Scientist: The target is a cyclin N-terminal domain-containing protein from Plectosphaerella cucumerina: MLATQFNVEALHILLAQPVSTDMISHLAAAASGMVDGGPELALGLPRLPSFEEFISHLSAQPEITTPIIMSALVYLERLKRKMVPLKRPHSAGYRLFLAALVLSFKYNNDVQYTIRAWSEMSCMLTQNHAFWLDCDTIKTTERQVLRLLGWDLSISEEALLHELEPLLAPIRQQLLRRQAWRLV

The starting design is a 63-residue minibinder: PLTLAERYPNKGKSPAEMTPIERLADKQARRAPLIRRYKAGSERDSFDAGYRATLRDMGDDDE

Predicted structure:
């Protein structure tokens, strides 16, 4: 099928792009799918960021590139499949996402941050937000996620293609249209 | 299914010669031994109590 012939090219194009709002939205959706989520859980907690705001905040770091966040998405989706059928409290979404990102950064990148640096980067103190994850929480959750993933952080091309399909499909459509134009 | 490291083995390419997926595969290959070392250190720590507490905290308790 013609669509599959562009999979690797589309993946190459996607991973070379800067972090986009669509990528952030897909990560936020993955985190939301693991928790009993929504604005109602946040009632009475007036300074919690949305998952999109939290993920966007962390992704502003220049070393957190598209390959890093897409690898984190693969880990988060893998973790989600292991944690069904019970959803966790809403607050777990921040911890689980950050743990997936920390593991992705640690094992798919040369640059490393300390746990203290991650804790400081997690801090969102604005007029609208008062949120922070301490070092012990980050360290404990990292260990928990590693154990649930069976100590396997390897990524296959198939996993990338599967998990990134919503982001890859528009790129493949552009490539197919370009090819079809040449054949006419 | 093949891992990225198995599918895209580094054969002496510089980073400038690599595609983004090849660079990711190279990083995975270089970091794989660290996962094994980290697991061994974790197994020397208190295992059963910590693992079960983790599963209960996350709502995934299958004891």
């Amino acid at each position: 099928m013609l669509a599959t012939q562009f999979n690797v090219e589309a993946l190459h194009i996607l991973l070379a792009q800067p972090v986009s709002t669509d990528m952030i939205s897909h990560l936020a959706a993955a985190a939301s799918g693991m928790v009993d989520g929504g604005p109602e859980l946040a009632l009475g907690l007036p300074r919690l960021p949305s998952f999109e705001e939290f993920i966007s905040h962390l992704s502003a770091q220049p070393e957190i590139t598209t390959p890093i966040i897409m690898s984190a998405l693969v880990y988060l989706e893998r973790l989600k499949r292991k944690m069904v059928p019970l959803k966790r409290p809403h607050s777990a979404g921040y911890r689980l996402f950050l743990a997936a990102l920390v593991l992705s950064f640690k094992y798919n990148n040369d640059v490393q941050y300390t746990i203290r640096a991650w804790s400081e980067m997690s801090c969102m103190l604005t007029q609208n937000h008062a949120f922070w994850l301490d070092c012990d929480t980050i360290k404990t959750t990292e260990r928990q996620v590693l154990r649930l993933l069976g100590w396997d952080l390897s990524i296959s091309e198939e996993a990338l293609l599967h998990e990134l399909e919503p982001l890859l499909a528009p790129i493949r459509q552009q490539l197919l249209r370009r090819q079809a134009w040449r054949l006419v | 299914p093949l891992t990225l490291a198995e599918r895209y083995p580094n054969k002496g390419k510089s980073p400038a010669e690599m595609t983004p997926i090849e660079r990711l595969a190279d990083k995975q290959a270089r970091r794989a031994p660290l996962i094994r070392r980290y697991k061994a250190g974790s197994e020397r720590d208190s295992f059963d109590a910590g693992y079960r507490a983790t599963l209960r905290d996350m709502g995934d308790d299958d004891e």

How does it sit?

Colleague: Every structure and binding effect here comes from computation, not measurement. In the binder's opening loop, L4 pairs backbones with target I155, while R7 and Y8 meet target E157. Helix 1 runs from the target's L11 and L15, past Y107 and N108, to W151. Helix 2 rests F47 against target R147.

Scientist: Binder R31, in helix 1, hydrogen-bonds to the backbone of target K106 and leans on Y107. What does R31H do to affinity?

Colleague: It raises predicted affinity, so this variant becomes the template. Histidine bonds to the backbone of target Y107 and contacts that residue and N109, while binder R30 gains a salt bridge to target D110. A compact polar ring may fit here better than a long, flexible chain.

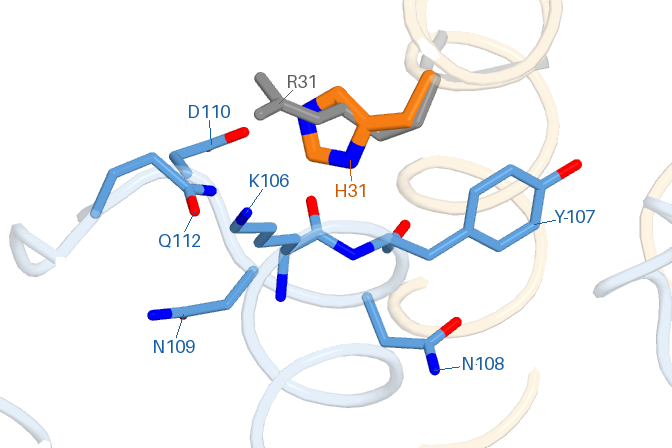
R31H near target K106, Y107 and N109, with the old side chain gray, the new one orange and target residues blue. Dashes in these pictures mark polar contacts in a single prediction; the text counts only contacts that most of the models share.

Scientist: Does H31A, which removes that ring from beside target Y107 and N109, do anything to binding?

Colleague: Yes, it weakens modelled binding. Alanine still touches Y107, but the hydrogen bond and N109 contact go, and the binder shifts. The site seems to reward more than a methyl group. H31 stays.

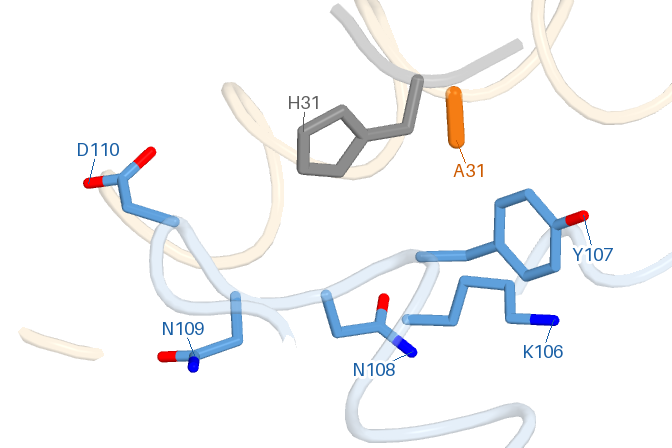
H31A beside target Y107 and N109.

Scientist: Binder L24, in helix 1, lies against target N108. Is L24N worth pursuing?

Colleague: No, it is predicted to bind far worse, and the model cannot place the binder reliably. Leucine probably fills a partly greasy hollow, where burying a polar amide would be costly.

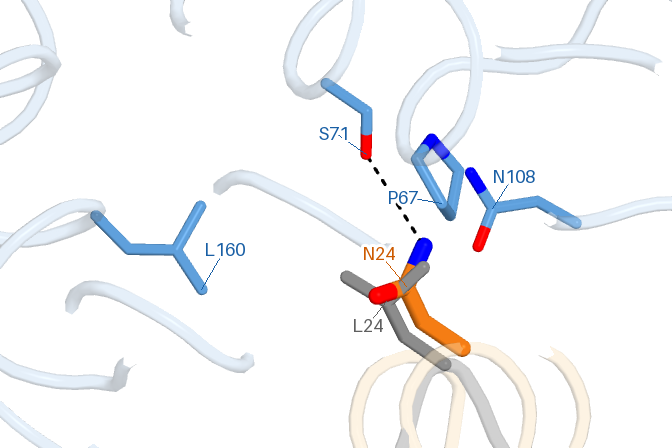
L24N near target P67, N108 and L160.

Scientist: One turn along, binder Q28 hydrogen-bonds to target Y75, N108 and the backbones of L153 and I155. How would Q28K fare?

Colleague: Likely far worse than the template, again with no trustworthy bound arrangement. Glutamine both donates and accepts hydrogen bonds. Lysine only donates, and would presumably bury an unpaired charge.

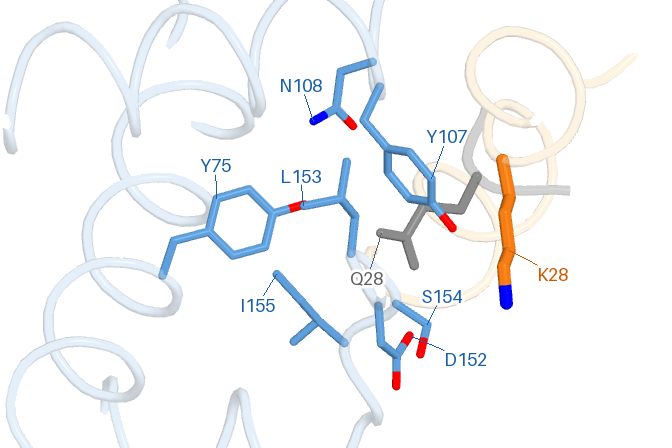
Q28K among target Y75, N108, L153 and I155.

Scientist: Binder D45, late in helix 1, just grazes target R143. Does D45R make the association less stable?

Colleague: No, computed stability is about the same. Arginine finds no lasting partner, which suggests charge matters little at this fringe. The template keeps D45.

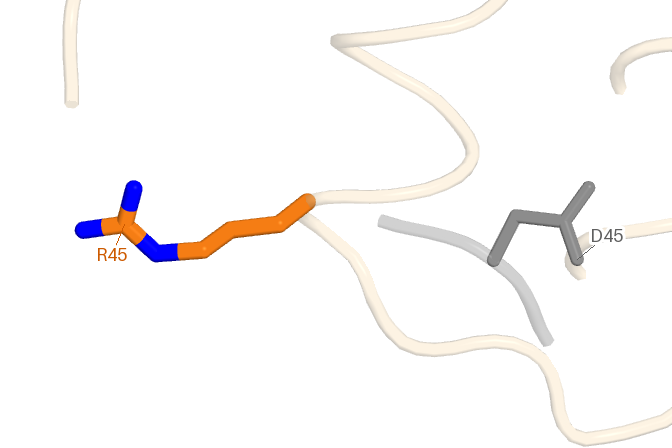
D45R, with the old binder laid onto the new pose and no target residue close enough to draw.

Scientist: Binder R7, in the opening loop, forms a salt bridge with target E157. Can R7F out-bind the template?

Colleague: No, it falls far short in the prediction. Phenylalanine touches E157 but cannot pair with its charge. The binder shifts, and its T3, Y8 and H31 lose contacts, so the bridge probably helps anchor the loop.

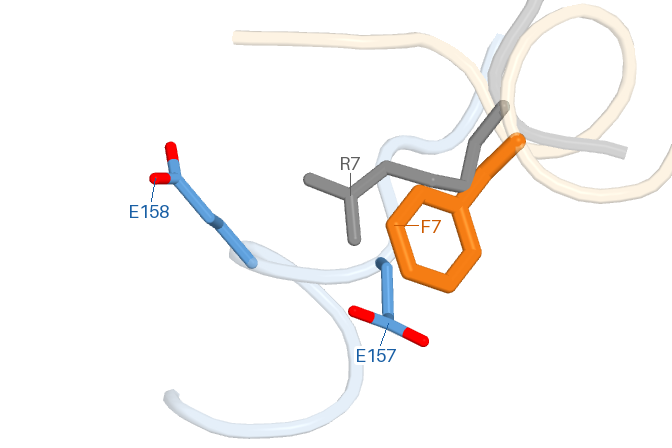
R7F beside target E157 and E158.

Scientist: Binder T54, in helix 2, has no consistent contact with the target. What does T54Y do to affinity?

Colleague: Predicted affinity rises sharply, making this the new template. Tyrosine hydrogen-bonds to target K106 and E142 and nestles against L146 and W151. The binder resettles: its F47 adds target R143 and L146, and its S42 bonds to W151, though T3, T19 and H31 lose contacts. Helix 2 seems to gain a firmer seat.

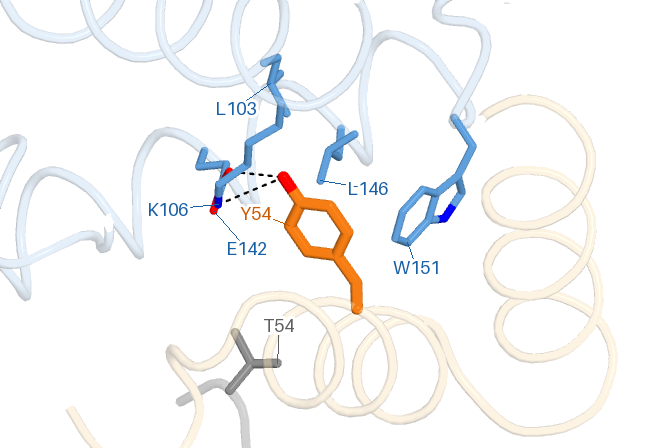
T54Y near target K106, E142, L146 and W151, with the old binder laid onto the new pose.

Scientist: Binder K11, in the opening loop, also lacks a regular partner. Does K11R do anything?

Colleague: Not really, it's neutral in the model. Arginine keeps the charge and likewise stays clear of the target, so K11 remains.

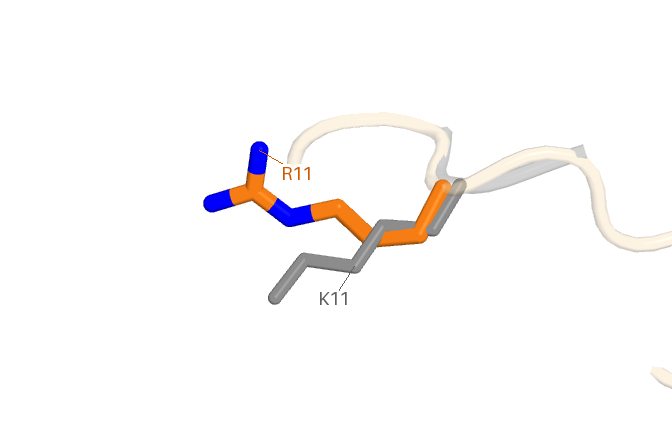
K11R, with no target residue near enough to draw.

Scientist: Binder I35, in helix 1, sits against target Y107 and W151. Is I35F worth pursuing?

Colleague: Yes, it is expected to bind better, and it joins the template. Phenylalanine keeps both contacts and adds target L153, while binder Y51 reaches W151. The larger ring plausibly fills this aromatic patch more fully, even as binder Q28 loses its hold on target L153 and S154.

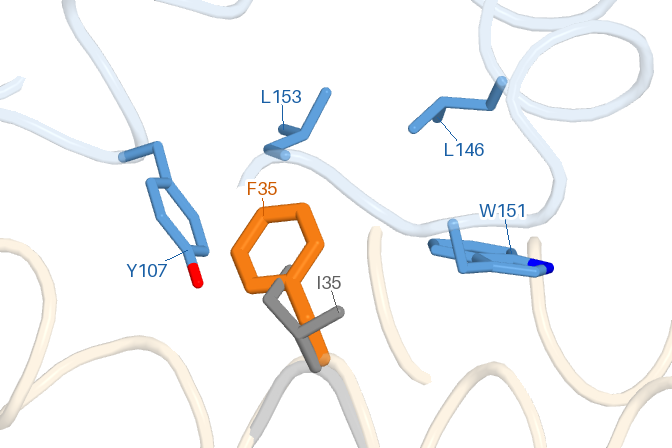
I35F among target Y107, W151 and L153.

Scientist: Binder F47, in helix 2, now covers target R143, L146, R147 and W151. How would F47L fare?

Colleague: Likely worse than the template. Leucine holds none of those contacts steadily, and the bond from binder S42 to W151 disappears. It is probably too small to span the patch, so F47 stays.

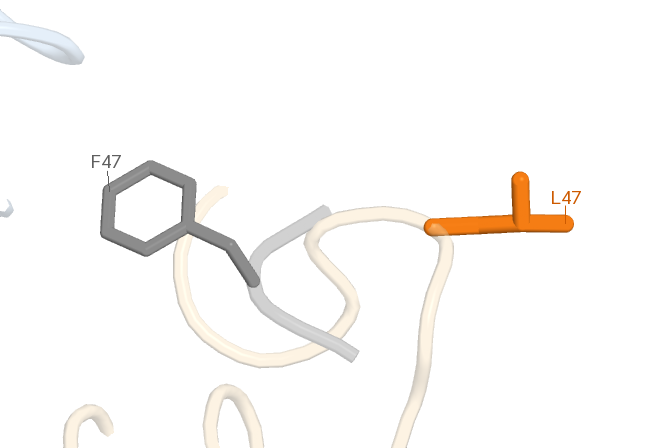
F47L, with the old binder laid onto the new pose and no target residue within drawing range.

Scientist: Binder R30, in helix 1, has that salt bridge to target D110. Does R30V destabilize the association?

Colleague: No, predicted stability holds about level, and the swap is not kept. Valine loses the bridge, which may be dispensable because binder K27 also pairs with D110.

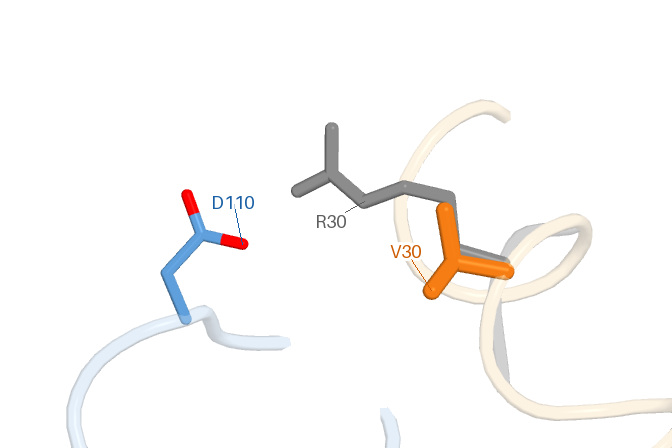
R30V beside target D110.

Scientist: Binder L24 now touches target P67 as well as N108. Can L24F out-bind the template?

Colleague: No, it ties in the model, and L24 stays. Phenylalanine adds target L15, but binder P20 loses that same contact. Together with L24N, this suggests nonpolar character matters more than extra size.

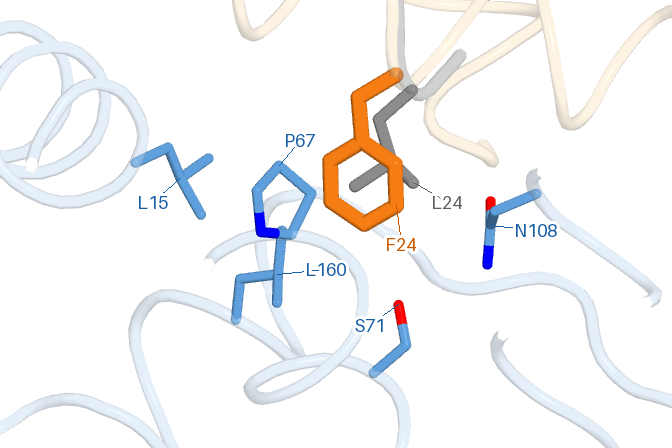
L24F near target L15, P67 and N108.

Scientist: Binder P1, at the chain's tip, only brushes target S156 and E158. What does P1R do to affinity?

Colleague: It leaves computed affinity about where it was, so P1 remains. Arginine rests on E158 without forming a salt bridge, perhaps because the terminus is too mobile.

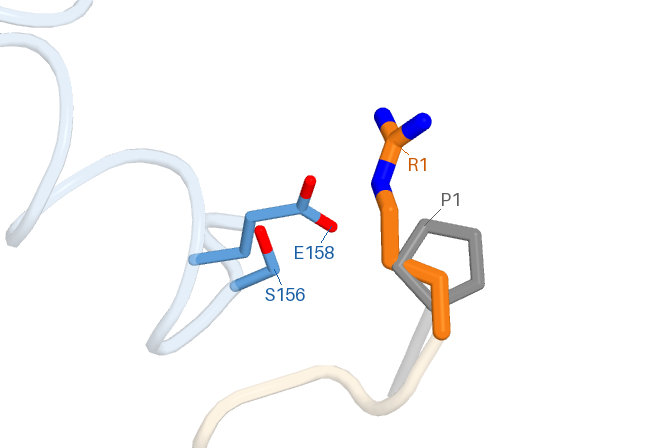
P1R near target S156 and E158.

Scientist: Binder I21, early in helix 1, contacts target L11, H12 and L15. Does I21L change binding at all?

Colleague: Not really, it's predicted to be neutral. Leucine meets the same residues, so either greasy shape seems to serve. A few hydrogen bonds appear elsewhere without evident benefit, and I21 stays.

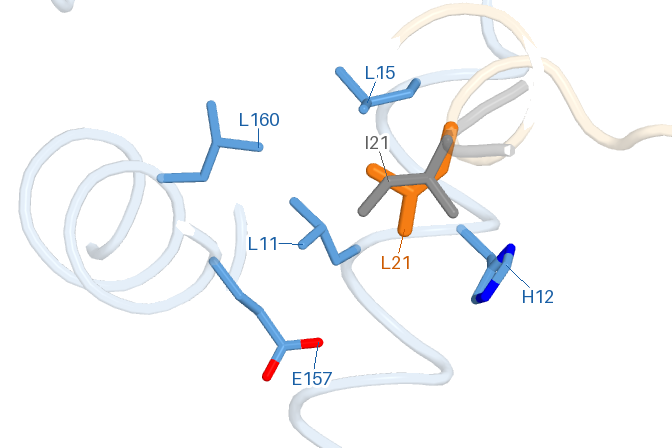
I21L against target L11, H12 and L15.

Scientist: Binder Y54 hydrogen-bonds to target K106 and E142 and lies against L146 and W151. Is Y54I worth pursuing?

Colleague: Not for binding; the prediction is about unchanged, and Y54 stays. Isoleucine loses both hydrogen bonds but still touches K106 and W151, while binder Y51 settles against target E142. Tyrosine's advantage over threonine may therefore owe more to nonpolar contact than to its hydroxyl.

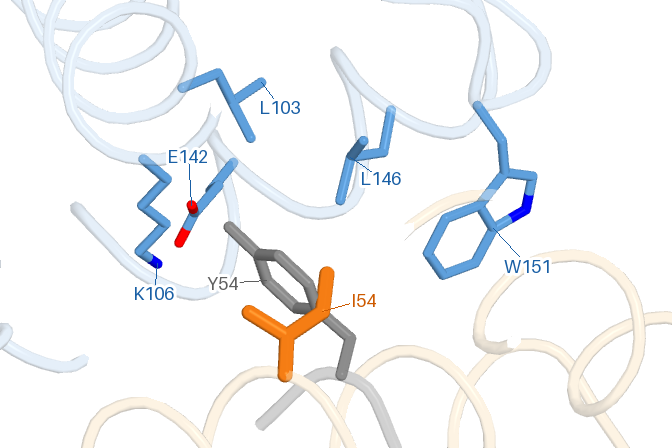
Y54I near target K106, E142, L146 and W151.

Scientist: Which design is best overall?

Colleague: The one carrying R31H+I35F+T54Y, predicted to bind far better than the start, with a confidently modelled interface: PLTLAERYPNKGKSPAEMTPIERLADKQARHAPLFRRYKAGSERDSFDAGYRAYLRDMGDDDE

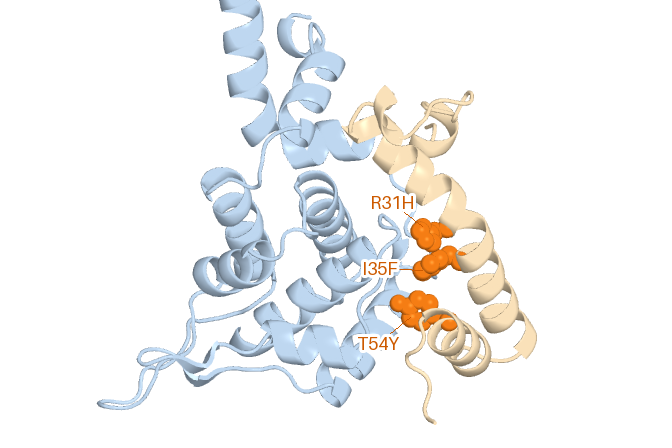
The final complex, with the target pale blue, the binder pale orange and side chains that differ from the start as orange spheres.

Scientist: So what does this target want from a binder?

Colleague: The predictions favor broad nonpolar cover around target W151: phenylalanine at binder positions 35 and 47, and tyrosine or isoleucine at 54. They favor leucine or phenylalanine at 24, and accept isoleucine or leucine at 21. The preferred polar anchors are binder R7 against target E157, Q28 against target N108 and I155, and H31 against target Y107. The swaps tried at binder positions 1, 11, 30 and 45 matter little. The models argue against shrinking 31 or 47, putting a polar amide at 24 or lysine at 28, and giving up the salt bridge at 7.